# Improving a Nanobody Interface One Step at a Time

The target is the TonB C-terminal domain-containing protein from Flavipsychrobacter stenotrophus.

Target sequence: MKYLFLVATLTISSVASAQTTPPGGVSITQAGPKSPDSNGKTVYSFVEEMPGPSVDILEFLAKNIVYPDSARRRNIQGRVAIQFVVNEDGSLSDFKVVRGLGYGCDQEAIRVLKSMPLWKQAKQNGKAVKVLYTQPITFKLQ

Starting nanobody, the first template: QVQLVESGGGLVQAGGSLRLSCAASGSTDNIFQMGWYRQAPGKQRELVAAIDLFGDIGYADSVKGRFTLSRDNAKNTVYLQMNSLKPEDTAVYYCNVLAYGPYWGQGTQVTVSS

Here is the predicted structure of the unmutated complex.
Amino acid sequence: MKYLFLVATLTISSVASAQTTPPGGVSITQAGPKSPDSNGKTVYSFVEEMPGPSVDILEFLAKNIVYPDSARRRNIQGRVAIQFVVNEDGSLSDFKVVRGLGYGCDQEAIRVLKSMPLWKQAKQNGKAVKVLYTQPITFKLQ
Amino acid sequence: QVQLVESGGGLVQAGGSLRLSCAASGSTDNIFQMGWYRQAPGKQRELVAAIDLFGDIGYADSVKGRFTLSRDNAKNTVYLQMNSLKPEDTAVYYCNVLAYGPYWGQGTQVTVSS
């Protein structure tokens, strides 16, 4: 016998009760709806090529976040979520806090994001477009 | 770091169906988008479908009405139900997770024969 083959076990997938629509919510099934930016320009939610940081964002945040004194003194920790527009040139604008911590954390998250180099452009049909992007930022004390 | 386990690919006749799954494990607390990309030979990788933190779902135009993305939040798992498959859907399908950076699965081959 020239060959020994291990019988590959076909794992029958566990039936998961997956839902395609959240309960009670509106299902959005399209590439992202358009909304205007602060200048009335079209902004997408999902595109063929999503934008992203041009640097390692964890390393950038670790080097550049300044923990607010009032948050540190009160042991405030958690996740801030900042929404903003990634512009065609990779610049960021129209910042909005969608989940905050307060105590200066929200403002610090925005400050650090504003200090980043230009992001990688989003593209739709080969053209640079504006995309609405949500970035979580974690504040954690040692 | 996030580990991704993909399953569900294979060979199917045109007009058939497949269901892909991708389970994320490890440091999943900062995941804000999960989805699927695909890459056919000689083409750039392209978005197929993605779901964000708020449950909003986007689809590529080429798959709208045929593919359905869903998520099991308790398991950090997304599913891609692929119906009415066409030979043009033949590609390696990659699970993608966005957290502090992108994470990619190893890819699963989907082959649709005419």
């Amino acid at each position: 016998m020239k060959y020994l083959f291990l019988v590959a076990t076909l794992t029958i997938s566990s039936v998961a009760s997956a839902q395609t629509t959240p309960p009670g919510g509106v299902s959005i099934t399209q590439a992202g709806p358009k909304s205007p930016d602060s200048n009335g320009k079209t902004v997408y939610s999902f595109v063929e090529e999503m934008p992203g940081p041009s640097v390692d964002i964890l390393e950038f945040l670790a080097k550049n976040i300044v923990y607010p004194d009032s948050a540190r003194r009160r042991n405030i920790q958690g996740r801030v979520a900042i929404q903003f527009v990634v512009n065609e040139d990779g610049s960021l604008s129209d910042f909005k806090v969608v989940r905050g911590l307060g105590y200066g954390c929200d403002q610090e998250a925005i400050r650090v994001l504003k200090s980043m180099p230009l992001w990688k452009q989003a593209k739709q049909n080969g053209k640079a477009v504006k995309v609405l992007y949500t970035q979580p930022i974690t504040f954690k004390l040692q | 770091q996030v580990q991704l386990v993909e399953s569900g690919g294979g060979l199917v006749q045109a007009g058939g169906s497949l269901r892909l799954s991708c389970a994320a494990s490890g440091s999943t607390d900062n995941i804000f988008q999960m989805g699927w990309y695909r890459q056919a030979p000689g083409k750039q990788r392209e978005l197929v479908a993605a779901i964000d933190l708020f449950g909003d779902i986007g689809y590529a135009d080429s798959v709208k009405g045929r593919f359905t993305l869903s998520r099991d939040n308790a398991k950090n798992t997304v599913y891609l139900q692929m119906n009415s498959l066409k030979p043009e859907d033949t590609a390696v399908y990659y699970c993608n997770v966005l957290a502090y950076g992108p994470y990619w699965g190893q890819g699963t081959q989907v082959t649709v024969s005419s």

Every structure and every effect on binding described here is a computational inference, not an experimental observation.

## 1. Substitutions at positions 50, 54 and 100

This step combines A to L at position 50, F to Y at position 54 and Y to R at position 100, counting sequentially along the nanobody chain. Together they are predicted to destabilize the complex, so the template stays as it is. In the template, A50 and F54, both in CDR2, pack on target F46 and V98. Y100, in CDR3, packs on target I57 and L58 and hydrogen-bonds to T138. The variant has no reliable modelled pose, so its new contacts cannot be read. Placing a charge where an aromatic ring met greasy residues may contribute, but the three effects cannot be separated.

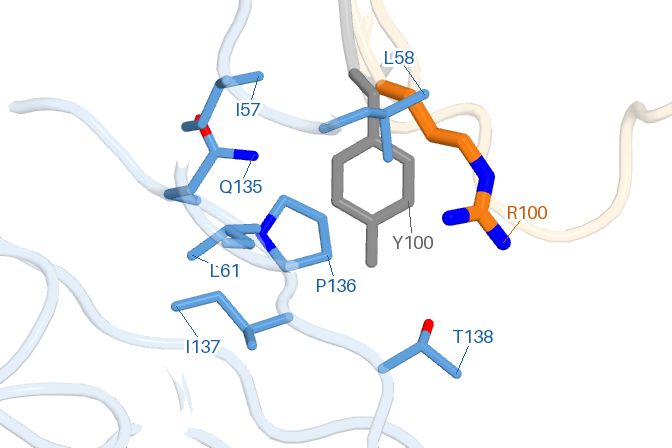
Y to R at position 100, with the old side chain in gray, the new one in orange and target residues, including I57, L58 and T138, in blue; the variant is laid onto the earlier pose. The close-ups each come from a single predicted structure, whose polar contacts are dashed; some don't hold up in repeat predictions, and the text doesn't count them.

## 2. Substitutions at positions 58 and 101

Here G to F at position 58, in CDR2, joins G to N at position 101, in CDR3. The pair is computed to be unfavorable, and neither substitution is kept. G58 only grazes target F46, and G101 has no lasting target contact. The variant's placement is again too uncertain to interpret. A bulky ring replacing a glycine beside F46 may crowd the interface, though the pairing leaves the cause open.

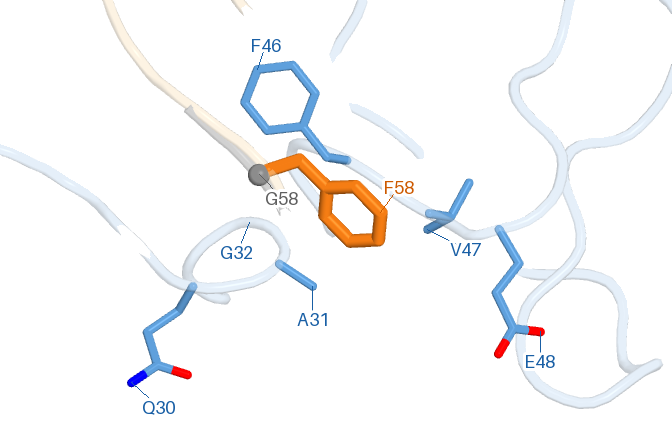
G to F at position 58, laid onto the earlier pose near target F46, V47 and E48.

## 3. Substitution at position 32

The substitution is F to S at position 32, in CDR1. The variant is predicted to bind better, and S32 enters the template. F32 packs on target Y133 and P136; S32 instead hydrogen-bonds to Y133. The pose shifts, bringing L53 onto T134 and P136 and Y100 onto Q135. A small polar residue probably suits this spot because it leaves room for neighboring side chains to settle against the target.

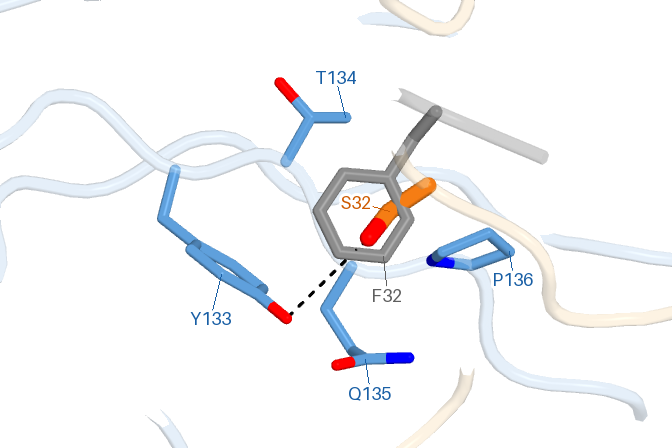
F to S at position 32, facing target Y133, T134, Q135 and P136.

## 4. Substitutions at positions 29 and 55

D to E at position 29, in CDR1, is paired with G to P at position 55, in CDR2. The modelled interface deteriorates, and the template is unchanged. The backbone of residue 29 keeps its hydrogen bond to target R79, and the longer E29 side chain also packs on R79. Position 55 touches nothing before or after. Elsewhere, the nanobody's own D56 gains packing on target F46, but S32 loses its hydrogen bond to Y133. That lost polar contact may matter, but the contacts do not show which substitution is responsible.

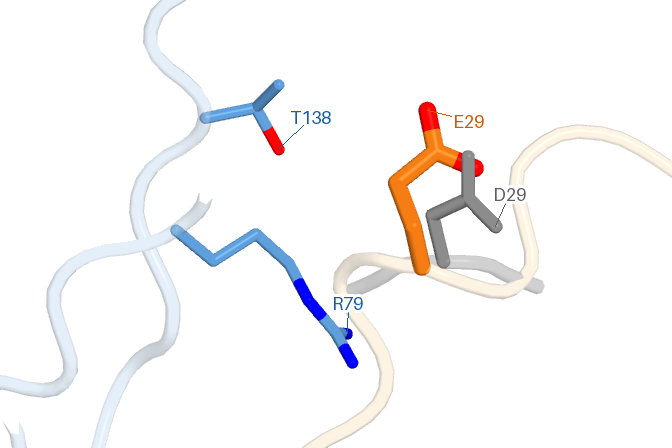
D to E at position 29, near target R79 and T138.

## 5. Substitution at position 99

A to S at position 99, in CDR3, is tested alone. It is predicted to leave binding essentially unchanged, and it is not carried forward. Neither side chain has a steady target contact. The pose nevertheless shifts: S32 exchanges its hydrogen bond to Y133 for bonds to Q135 and the backbone of T134, while the backbone of G101 bonds to Y133. These exchanges may roughly balance, as one small side chain replaces another away from the target.

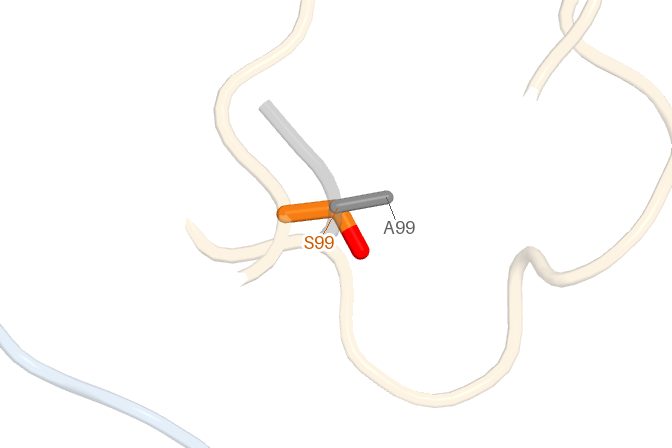
A to S at position 99, where no target residue is close enough to be drawn.

## 6. Substitutions at positions 53, 99 and 101

This step joins L to F at position 53, A to S at position 99 and G to N at position 101. The combination is predicted to stabilize the complex by a large margin, and all three substitutions enter the template. In CDR2, L53 packs on target T134 and P136; F53 keeps both and adds R79, A81 and R99. In CDR3, G101 barely reaches the target, whereas N101 packs on and hydrogen-bonds to target D56 and also bonds to the backbone of target I57. S99 still makes no steady contact. N30 now packs on P136, and Y100 bonds to the backbone of T138. Since S99 alone changes little, the broader aromatic surface at 53 and the polar side chain at 101 are the likelier contributors, though their shares are unknown.

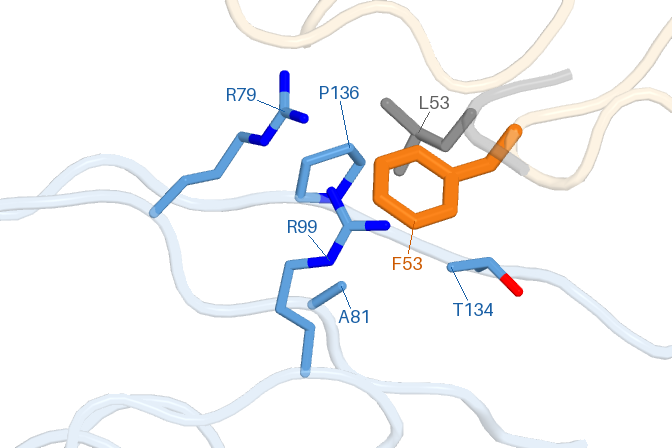
L to F at position 53, across target R79, A81, R99, T134 and P136.

## 7. Substitutions at positions 30, 52 and 58

N to L at position 30, in CDR1, is combined with D to Y at position 52 and G to D at position 58, both in CDR2. The set is computed to be strongly unfavorable, and the template stands. N30 packs on target P136 and hydrogen-bonds to T138, D52 packs on F46, and G58 lies lightly against T29 and F46. No dependable pose emerges for the variant. Leucine cannot replace the side-chain hydrogen bond of N30, which may be part of the loss, but the three changes remain entangled.

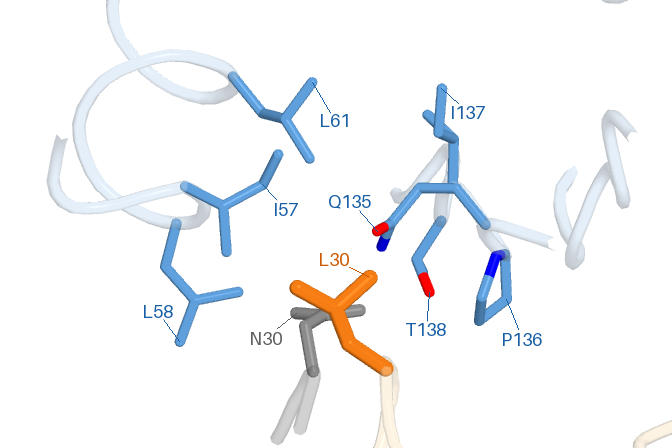
N to L at position 30, near target P136, I137 and T138.

## 8. Substitution at position 32

Position 32 is revisited with S to Y. The variant is predicted to bind far worse, so S32 remains. S32 packs on target Y133 and hydrogen-bonds to the backbone of T134; Y32 packs on T134 and P136 instead. Around it, D52 loses F46, F53 loses P136, and Y100 loses its bond to the T138 backbone. The larger ring probably takes space that its neighbors need, in keeping with the earlier gain when F32 became serine.

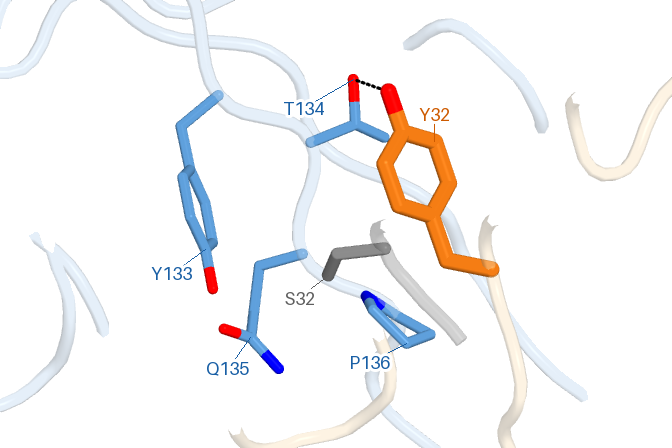
S to Y at position 32, beside target Y133, T134, Q135 and P136.

## 9. Substitutions at positions 54 and 100

F to M at position 54 is joined by Y to E at position 100. Together they are predicted to destabilize the complex severely, and neither is kept. F54 packs on target V98 and T134, while M54 retains only V98. Y100 packs on I57, L58, L61 and I137 and bonds to the backbone of T138; E100 only skims I57 and L58. N30 also loses P136 and T138. The likeliest reason is that a charged, non-aromatic side chain suits this greasy patch poorly, though M54 may add to the loss.

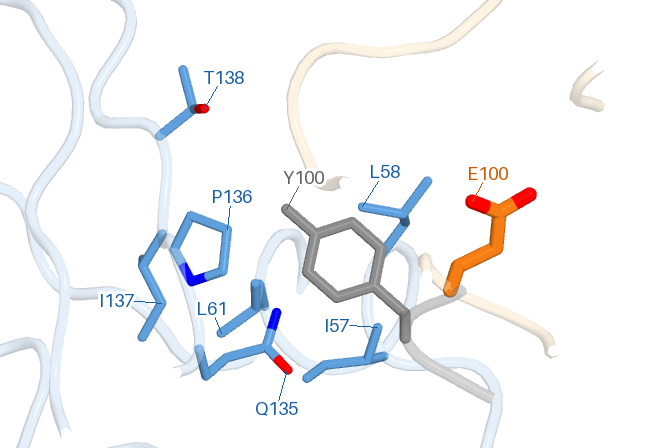
Y to E at position 100, near target I57, L58, L61, I137 and T138.

## 10. Substitution at position 52

D to W at position 52, in CDR2, is tried alone. It is computed to be highly unfavorable, and D52 stays. In the template, D52 packs on target F46. The variant yields no trustworthy pose, so what W52 touches is unknown. The much larger side chain may simply not fit in the space that aspartate occupies.

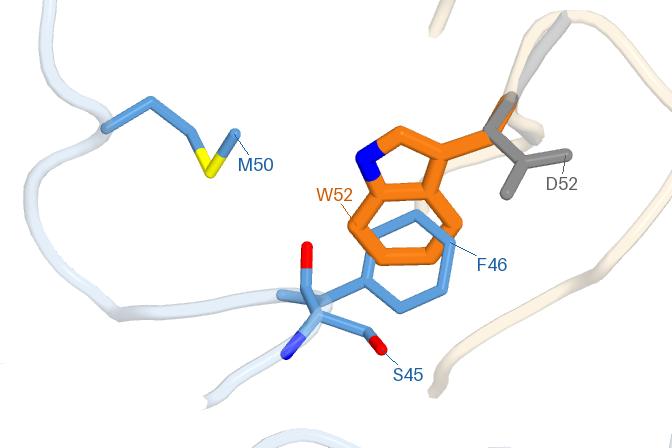
D to W at position 52, laid onto the earlier pose near target S45, F46 and M50.

## 11. Substitutions at positions 30 and 100

N to R at position 30 accompanies Y to R at position 100. The modelled interface deteriorates drastically, and both original residues remain. N30 packs on target P136 and bonds to T138; Y100 covers I57, L58, L61 and I137 and bonds to the backbone of T138. The variant's pose is not reliable enough to show what replaces these contacts. Exchanging an aromatic ring for a positive charge over a greasy patch is a plausible cause, but R30 may contribute.

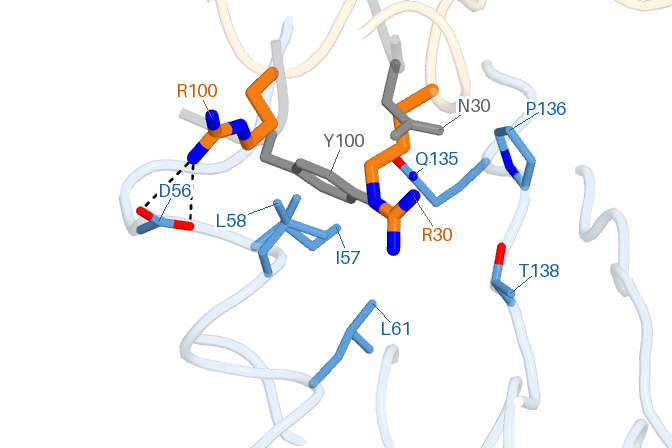
N to R at position 30 and Y to R at position 100, near target I57, L58, L61, P136 and T138.

## 12. Substitution at position 30

N to D at position 30 is tested alone. Predicted binding is much the same, and N30 is retained. D30 keeps the packing on target P136 and the hydrogen bond to T138. It adds a salt bridge with R79, packing on I137 and a bond to the backbone of T138. The negative charge suits R79, yet the contacts do not explain why these additions bring no clear gain.

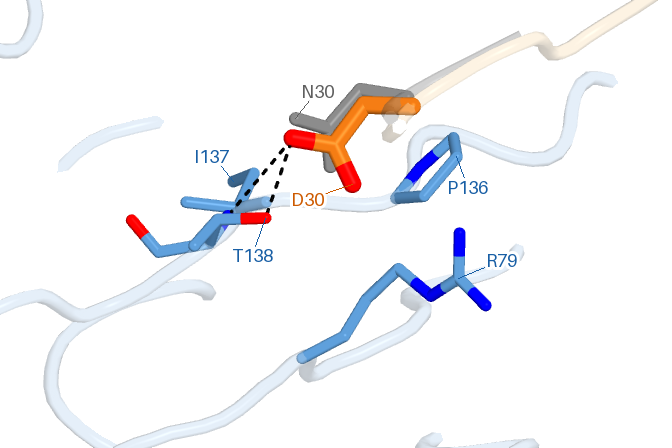
N to D at position 30, with the old binder laid onto the new pose near target R79, P136, I137 and T138.

## 13. Substitutions at positions 33 and 98

Q to F at position 33, in CDR1, is paired with L to R at position 98, in CDR3. The pair is predicted to stabilize the complex, and both substitutions enter the template. Residue 33 packs on target F46 and M50 before and after, now with an aromatic ring. L98 packs on Y133, whereas R98 hydrogen-bonds to Y133 and to the backbone of P51. L47, in the framework, gains contacts with E48, although S32 loses its bond to the T134 backbone and Y100 no longer packs on I57. An aromatic surface at 33 and a polar reach at 98 both seem suitable, but their effects are not separated.

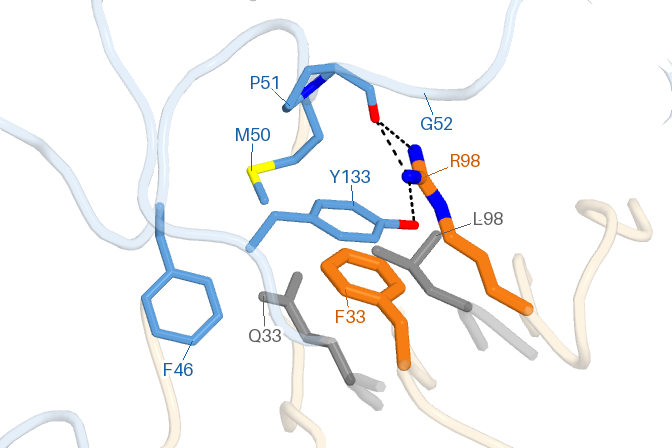
Q to F at position 33 and L to R at position 98, near target F46, M50, P51 and Y133.

## 14. Substitution at position 58

G to S at position 58 is tried alone. The variant is predicted to bind worse, and G58 remains. G58 barely meets target F46, while S58 packs on it. That local gain comes with losses: F33 no longer packs on M50, and A50 no longer packs on F46. Even a small added side chain may disturb the neighbors that share F46.

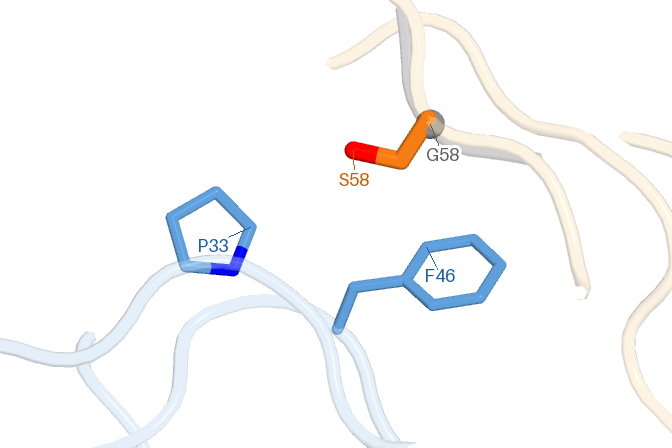
G to S at position 58, with the old binder laid onto the new pose near target P33 and F46.

## 15. Substitution at position 54

F to Y at position 54 is tested alone. It is predicted to make no meaningful difference, and F54 stays in the template. F54 packs on target V98 and T134; Y54 keeps T134, loses V98 and hydrogen-bonds to Q83 and T134. Meanwhile, F53 loses its packing on R99. The new polar contacts may offset the lost packing.

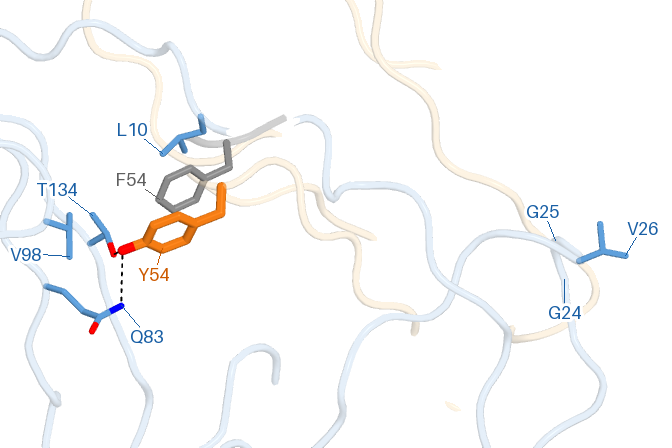
F to Y at position 54, near target Q83, V98 and T134.

## What this target wants from a binder

The best design is the template from step 13, predicted to bind far better than the starting nanobody. It carries S32, F33, F53, R98, S99 and N101.

Final sequence: QVQLVESGGGLVQAGGSLRLSCAASGSTDNISFMGWYRQAPGKQRELVAAIDFFGDIGYADSVKGRFTLSRDNAKNTVYLQMNSLKPEDTAVYYCNVRSYNPYWGQGTQVTVSS

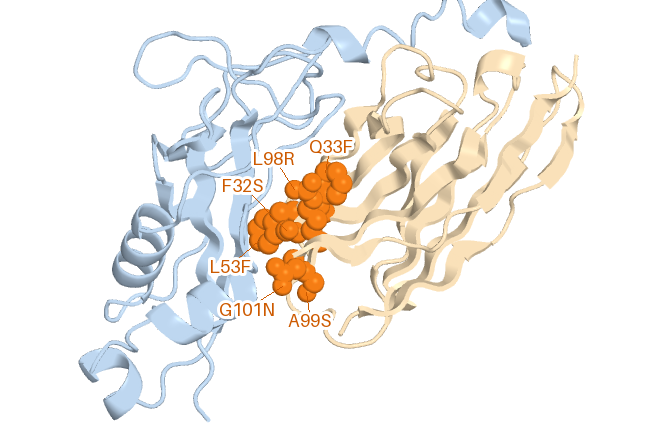
The whole complex, with the target in pale blue, the binder in pale orange and the side chains that differ from the start as orange spheres.

The predictions favor a tyrosine at position 100, where an aromatic ring covers target L58, L61 and I137 and a hydrogen bond reaches the T138 backbone. Arginine and glutamate there appear only in losing combinations, so charge is best avoided, with some doubt. Position 53 seems to want a broad aromatic side chain against R79, A81, R99, T134 and P136, and position 101 a polar one that can bond to target D56; their gains were predicted jointly.

Position 32 favors small, polar serine over either aromatic residue tried. Near target F46, the predictions favor keeping D52 and G58: tryptophan at 52 and serine at 58 each lose on their own. Phenylalanine at 33 and arginine at 98 are favored as a pair, not proven singly.

Some positions are more forgiving. Position 30 accepts asparagine or aspartate, both able to bond to T138, while position 54 accepts phenylalanine or tyrosine. Position 99 tolerates alanine or serine without touching the target. The broader lesson is to match greasy patches with aromatic rings, place polar groups where they can bond, and avoid bulk where neighboring side chains share limited space.